# Substitutions in a minibinder against a TlpA family reductase

The target is a TlpA family protein disulfide reductase from Pseudomonadota.

Target sequence: MTGVGQAVGPLSLTDLDGKPQALPSGRRVLVNLWASWCGPCRDEMPLLDAFARAQGGTGVVVVGIAEDDAAPIRDFLRTSPISYPTLLDDANGHSATRLGNPLGILPFSVLLDADGKLLRSRLGAFPDQQSLQRWVASGN

Starting minibinder: DINENEEVVFNEETKKKLLDIALEIGKEYLKKKGQLSKSTRKRIGQRLSFLFYLATKIPKGKRLTIKEIAEKWDKFVN

Predicted complex (target, then binder):
Amino acid sequence: MTGVGQAVGPLSLTDLDGKPQALPSGRRVLVNLWASWCGPCRDEMPLLDAFARAQGGTGVVVVGIAEDDAAPIRDFLRTSPISYPTLLDDANGHSATRLGNPLGILPFSVLLDADGKLLRSRLGAFPDQQSLQRWVASGN
Amino acid sequence: DINENEEVVFNEETKKKLLDIALEIGKEYLKKKGQLSKSTRKRIGQRLSFLFYLATKIPKGKRLTIKEIAEKWDKFVN
Repeated sequence: MTGVGQAVGPLSLTDLDGKPQALPSGRRVLVNLWASWCGPCRDEMPLLDAFARAQGGTGVVVVGIAEDDAAPIRDFLRTSPISYPTLLDDANGHSATRLGNPLGILPFSVLLDADGKLLRSRLGAFPDQQSLQRWVASGN
Repeated sequence: DINENEEVVFNEETKKKLLDIALEIGKEYLKKKGQLSKSTRKRIGQRLSFLFYLATKIPKGKRLTIKEIAEKWDKFVN
């Protein structure tokens, strides 16, 4: 499990077509672990999308990591599109484990600094926009 | 014991019991994770996520029947 202030290191992520991907660097990143079956995950996604849209070119980058198969994720996103990218964890949940969620409890969010170091994590959904904004601000 | 009309009061004691159950399941899961199938790992994750949801998102003192909890589970994982 990665500790606060420690670099998360390489993750095992792909796009929805299976092409290897890495998390962005150079800006803080809010990583949101979710799955299409997860009701609270789906309920908070509009909050995350609104936050992502408000960040602009110098703000926090939001990235979703799906803990599910690609097909149900594609199906959900087709009918409920969001503005931020969704990547896929490997079948063993390697990236979730390295991000501090070995139990696979969803939703789970992580804030990384511009160098990929863990700033903080949160188990469970954000209840509203103000809570999300405060959580991100506290990770400075 | 399956009485669907039985009520659970989500007081602090009940919420703590739910978290304690989640912790115990999590400990056993971590011991056996490498021996479990992908579908079993997913199901355990769903159960842990729901227990955490019940413990933290259901308002204190709320009364739910066993039937209502089962309905929340169905919506939670579908």

Every structure and outcome here was computed by prediction, and none was measured in an experiment.

## 1. Gln46Met

Gln46, in the binder's second helix, rested against the target's Trp37. Gln46Met plainly stabilized the predicted complex, and this mutant became the baseline. Methionine kept the same partner, and its flexible, nonpolar side chain probably suited the indole better than a polar amide did.

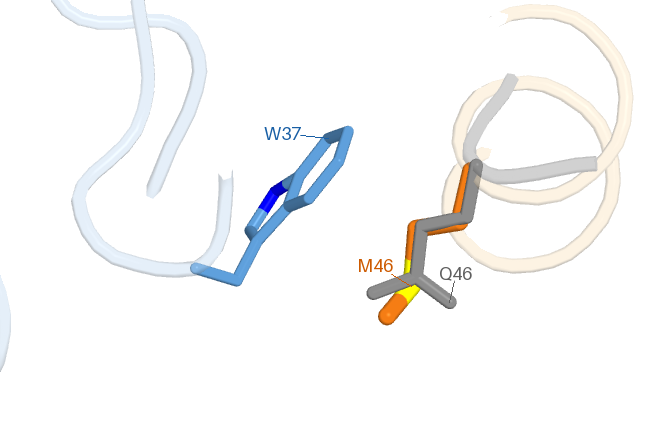
Gln46Met beside target Trp37, with the old side chain in gray, the new one in orange and target residues in blue. Dashes in these pictures mark polar contacts in a single prediction; the discussion ignores those that don't recur across predictions.

## 2. Lys38Arg and Phe52Leu

Both positions lay in the second helix, where Lys38 paired with target Asp69 and touched Ala91, and Phe52 lay against target Ile105 and Leu123. Following these substitutions, the modelled complex was far less stable, so the baseline stood. Arg38 kept Ala91 but lacked the salt bridge, Leu52 reached only Leu123, and binder Leu30 lost target Pro102. Either the electrostatic or the hydrophobic loss could have contributed.

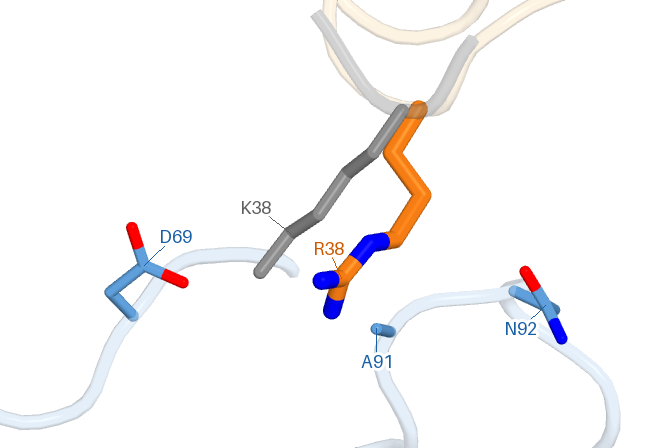
Lys38Arg with target Asp69, Ala91 and Asn92.

## 3. Tyr29Gly and Val77Ser

Tyr29, in the first helix, leaned on target Leu103, while Val77, in the third, only grazed target Trp37. The model suggested that this pair greatly hindered recognition, and it was dropped. Ser77 remained marginal, Gly29 made no lasting contact, and binder Lys33 lost its hydrogen bond to the target's Pro102 backbone. Removing the ring may have uncovered Leu103 and loosened the helix, although the mutant did not separate the two substitutions.

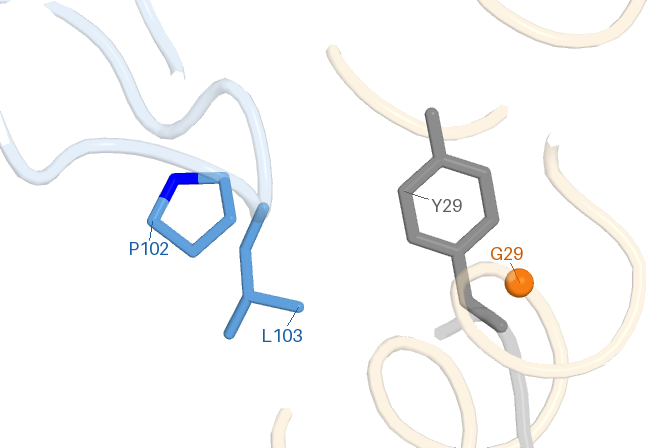
Tyr29Gly near target Pro102 and Leu103.

## 4. Lys33Arg

From the first helix, Lys33 hydrogen-bonded to target Thr97 and the backbone of Pro102. With Lys33Arg, predicted binding was essentially preserved, and the baseline kept lysine. Arginine gave up those partners for the backbone of target Asn92, apparently an even trade between long, positively charged donors.

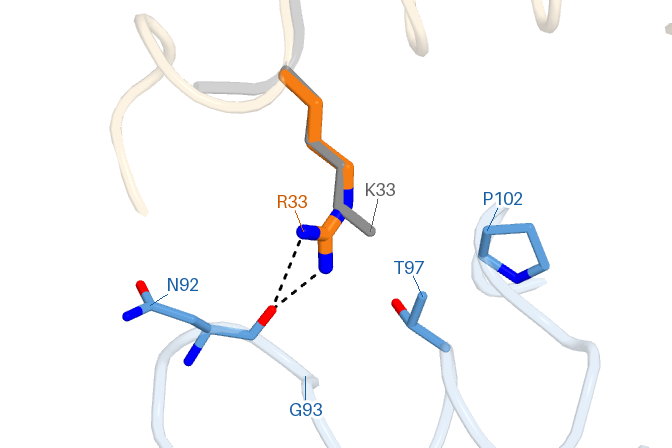
Lys33Arg among target Asn92, Gly93, Thr97 and Pro102.

## 5. Phe52Leu

Here the binder's Phe52, lying on target Ile105 and Leu123, was replaced on its own. Phe52Leu made predicted binding plainly weaker and was not kept. Leucine still reached both residues, but probably covered them less fully than the flat ring. The penalty was smaller than in mutant 2, suggesting that Lys38Arg had added to that loss.

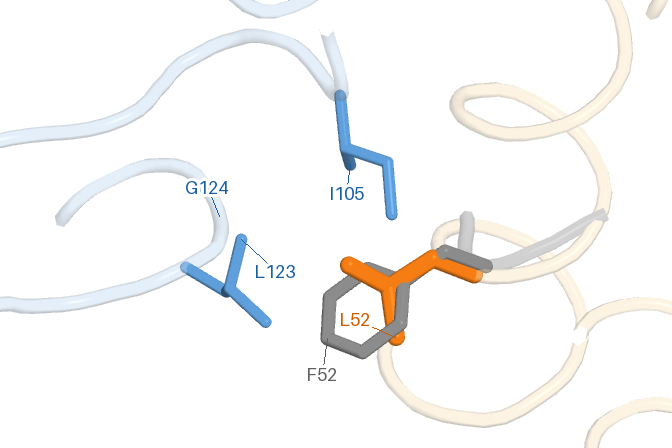
Phe52Leu with target Ile105, Leu123 and Gly124.

## 6. Gly45Val and Val77Ile

Gly45, in the second helix, sat at the fringe of target Trp37, Leu103 and Gly104, and binder Val77 brushed Trp37. When both substitutions were introduced, modelled binding was plainly weakened, leaving the baseline in place. The binder shifted: Ile77 now met target Asn92, Val45 found no stable partner, Lys33 lost its hydrogen bonds, and Leu48 left target Leu103. A β-branched valine may have fitted poorly so near the target, but Ile77 could also have driven the movement.

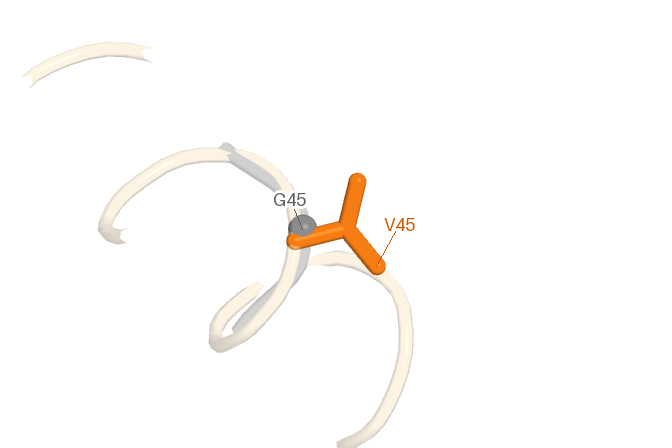
Gly45Val, with the old binder laid onto the new pose and no target residue close enough to draw.

## 7. Gly45Lys and Leu48Ala

Gly45 had only glancing contact with the target, while Leu48, a helical turn away, sat against target Leu103 and Ile105. Together these substitutions plainly stabilized the predicted complex, and both entered the baseline. Lys45 lay along target Trp37 and Gly104, and Ala48 retained Ile105. Neighboring contacts rearranged, with binder Ser49 moving from Ile105 to Trp37 and binder Phe76 gaining a backbone hydrogen bond to target Arg42. Lysine's unbranched stem may have filled space while alanine let the helix settle, but neither was tested alone.

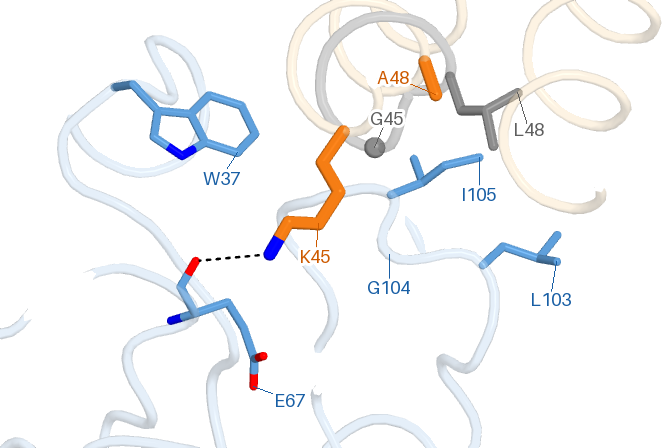
Gly45Lys and Leu48Ala with target Trp37, Glu67, Leu103, Gly104 and Ile105.

## 8. Tyr29Phe

In this baseline, the binder's Tyr29 touched target Leu103 and Gly104. Following Tyr29Phe, the computed complex was plainly less stable, so tyrosine stayed. Phenylalanine held Leu103 but not Gly104. The hydroxyl may have extended the ring's reach along this loop, though it had no evident hydrogen bond to the target.

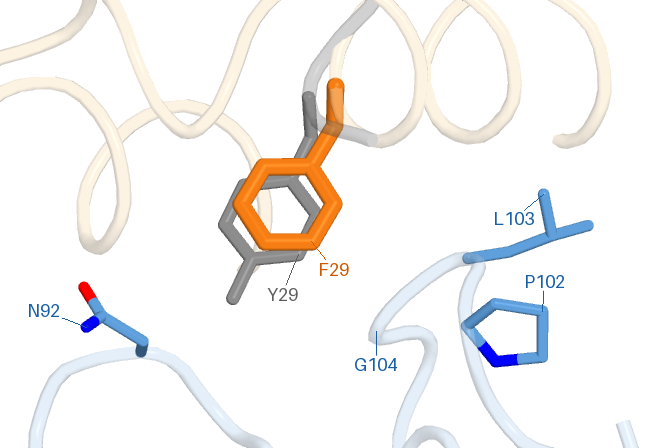
Tyr29Phe near target Asn92, Pro102, Leu103 and Gly104.

## 9. Val8Ile and Lys33Arg

Val8, in the binder's first strand, had no persistent target contact, and Lys33 now hydrogen-bonded to target Thr97 and the Asn92 backbone. The model suggested that this pair had little effect on recognition, and the baseline was retained. Ile8 likewise stayed off the target, while Arg33 reproduced the lysine's bonds, so either donor seemed adequate.

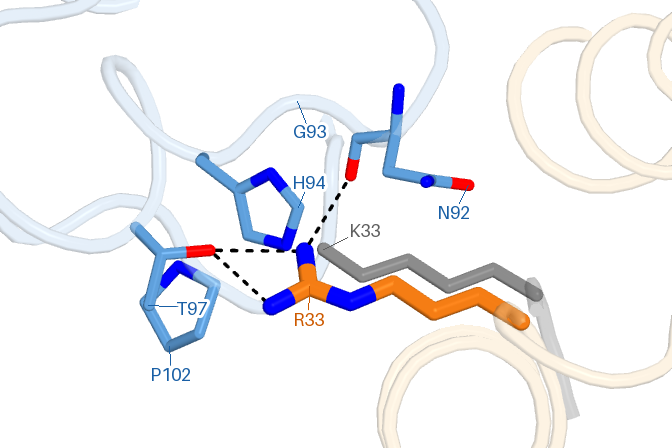
Lys33Arg with target Asn92, Gly93, His94, Thr97 and Pro102.

## 10. Arg41Tyr and Lys42Tyr

In the second helix, Arg41 donated a hydrogen bond to the target's Ala91 backbone, while Lys42 touched target Trp37 and formed a salt bridge with Asp68. The predicted consequence of the two tyrosines was greatly weakened binding, and neither was kept. Both engaged the target, Tyr41 at Ala91 and Asn92 and Tyr42 at Asp68 and Asp69, each with hydrogen bonding. However, the salt bridge was gone, as was binder Phe76's bond to target Arg42. Neutral rings were probably poor replacements for positive charges beside this acidic loop.

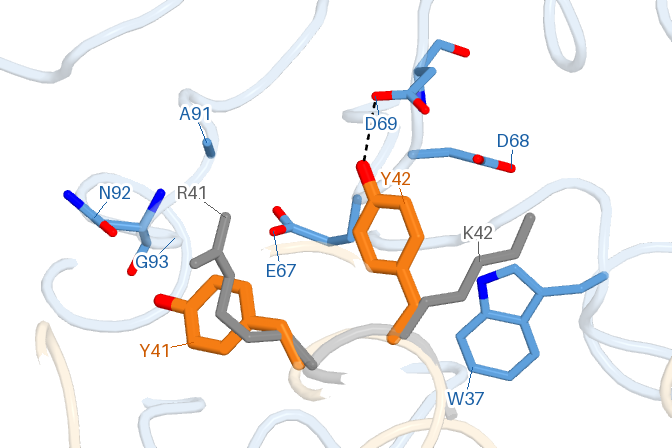
Arg41Tyr and Lys42Tyr with target Trp37, Glu67, Asp68, Asp69, Ala91 and Asn92.

## 11. Val8Ile

The binder's Val8, outside the interface, was next replaced alone. Val8Ile made predicted binding no different to speak of, and valine remained. Isoleucine also made no lasting target contact, which probably explains why the extra carbon mattered so little.

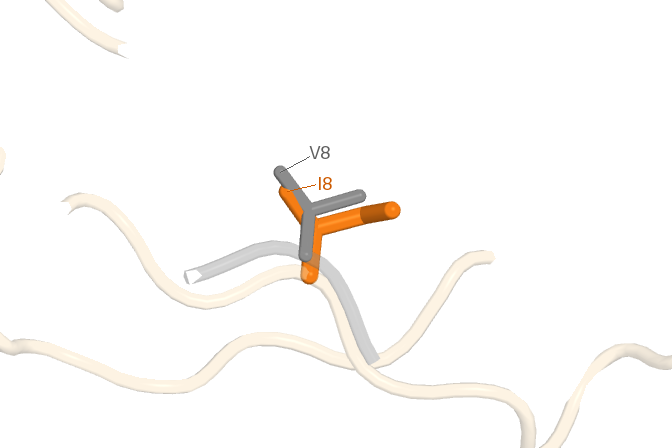
Val8Ile, with no target residue close enough to draw.

## 12. Ala48Trp

The binder's Ala48 set its methyl group against target Ile105. When Ala48Trp was introduced, predicted binding was severely weakened, and the mutant was discarded. The model could not place this binder with confidence, so its contacts could not be read. A site that had accepted leucine and alanine probably lacked room for a rigid indole.

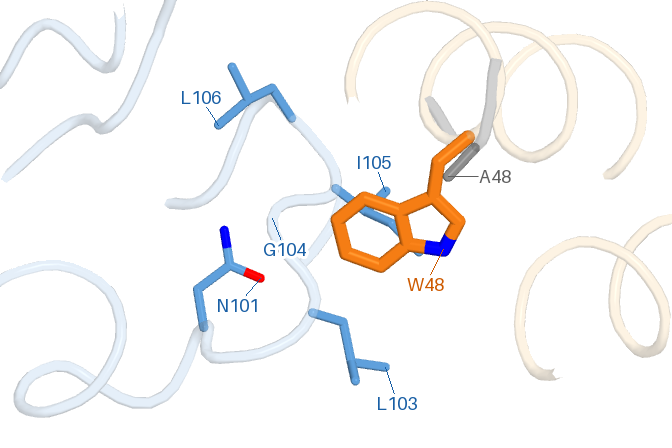
Ala48Trp laid onto the earlier design's pose, with target Asn101, Leu103, Gly104, Ile105 and Leu106.

## 13. Lys45Asn and Phe52Trp

The binder's Lys45 lay against target Trp37 and Gly104, and Phe52 against target Ile105 and Leu123. These substitutions strongly destabilized the modelled complex, and the baseline held. Both new residues kept the same partners, and although binder Phe76 lost its bond to target Arg42, the contacts hardly explained so large a drop. Asparagine may have offered too little nonpolar surface, or tryptophan too much bulk.

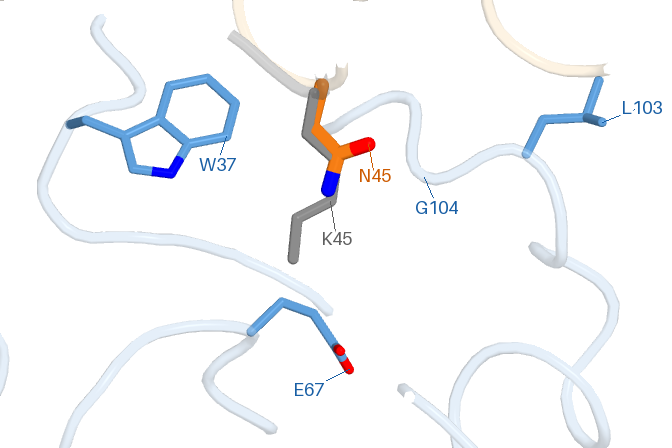
Lys45Asn with target Trp37, Glu67, Leu103 and Gly104.

## 14. Arg41Tyr and Lys42Ala

This mutant returned to binder Arg41, bonded to the target's Ala91 backbone, and Lys42, which met target Trp37 and Asp68. Following the substitutions, the predicted complex was much less stable, and both were rejected. Neither new residue held on to the target, and binder Phe76 again lost its bond to target Arg42. Removing these charges had now proved costly with either a large or a small residue at 42. Since both mutants carried Tyr41, the share due to each position remained unknown.

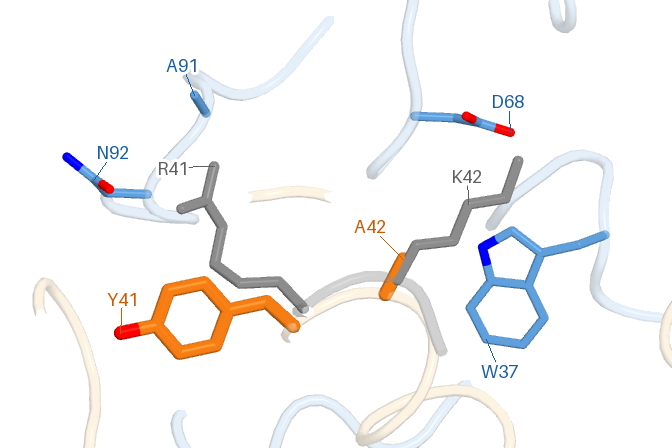
Arg41Tyr and Lys42Ala with target Trp37, Asp68, Ala91 and Asn92.

## 15. Leu23Phe and Lys33Arg

Leu23, in the first helix, only skimmed target Leu103 and Ile105, while Lys33 bonded to target Thr97 and the Asn92 backbone. The model suggested that this pair plainly enhanced recognition, and it became the baseline. Phe23 reached target Ile105 and Leu123, the patch already used by binder Phe52. Arg33 kept the hydrogen bonds and also rested against Asn92. Because Lys33Arg had been neutral before, fuller hydrophobic coverage by Phe23 was the likelier cause, though Leu23Phe was never tested alone.

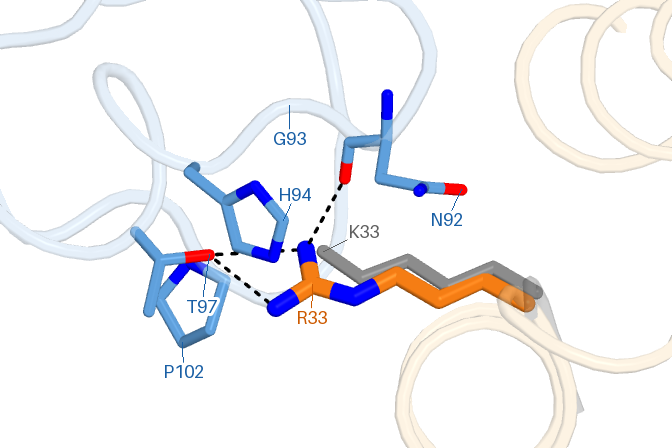
Lys33Arg alongside target Asn92, Gly93, His94, Thr97 and Pro102.

## 16. Tyr29Phe

With Phe23 and Arg33 in place, the binder's Tyr29 rested on target Leu103. The computed consequence of Tyr29Phe was plainly weakened binding, and tyrosine was retained. Phenylalanine kept the Leu103 contact, so the contacts did not explain the loss. Taken with mutant 8, this pointed to a role for the hydroxyl that went beyond reaching target Gly104.

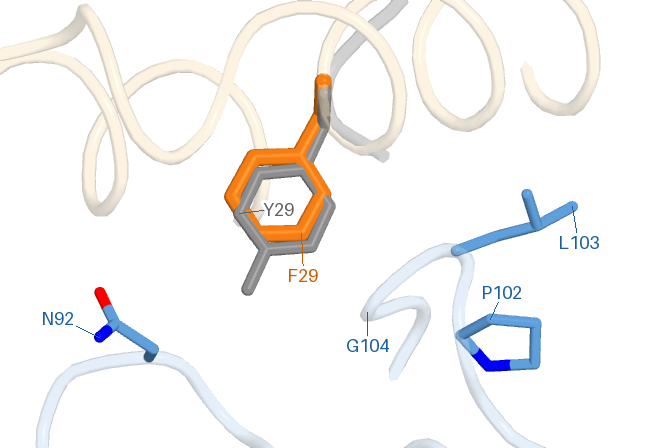
Tyr29Phe with target Asn92, Pro102, Leu103 and Gly104.

## What this target wants from a binder

The best design was mutant 15, carrying Leu23Phe, Lys33Arg, Gly45Lys, Gln46Met and Leu48Ala. Its interface was confidently modelled, and its predicted binding was far better than that of the starting design.

Final minibinder: DINENEEVVFNEETKKKLLDIAFEIGKEYLKKRGQLSKSTRKRIKMRASFLFYLATKIPKGKRLTIKEIAEKWDKFVN

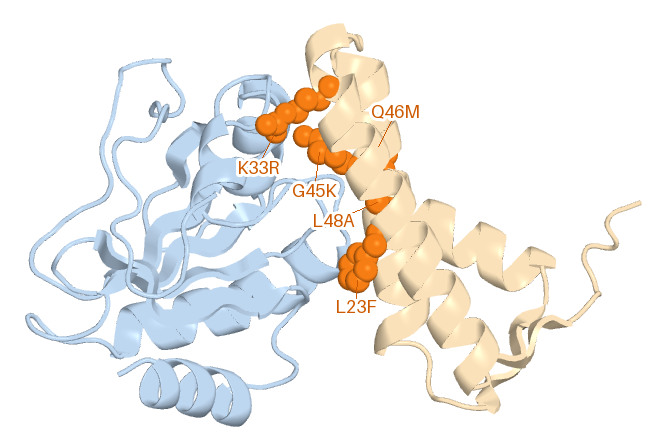
The whole final complex, with the target in pale blue, the binder in pale orange and side chains that differ from the start as orange spheres.

The predictions favored covering two nonpolar regions of the target. At Leu103, Ile105 and Leu123, the preferred binder residues were phenylalanine at 23 and 52, tyrosine at 29 and alanine at 48. Around target Trp37, they were methionine at 46 and the long stem of lysine at 45, the latter favored in combination with Ala48. Binder Leu30, Ser49, Tyr53, Lys57 and Phe76 also contributed contacts but were never varied.

At the polar edge, the predictions favored keeping binder Lys38 and Lys42 opposite target Asp69 and Asp68, and Arg41 at the target's Ala91 backbone. Either lysine or arginine served at 33, facing target Asn92 and Thr97.

They argued against removing the charges at 41 and 42 together, placing tryptophan at 48, shrinking Phe52 to leucine, or stripping Tyr29 of its hydroxyl. Arg38, Val45, Asn45 and Trp52 appeared only in unfavorable pairs, so they remained suspect without being individually implicated.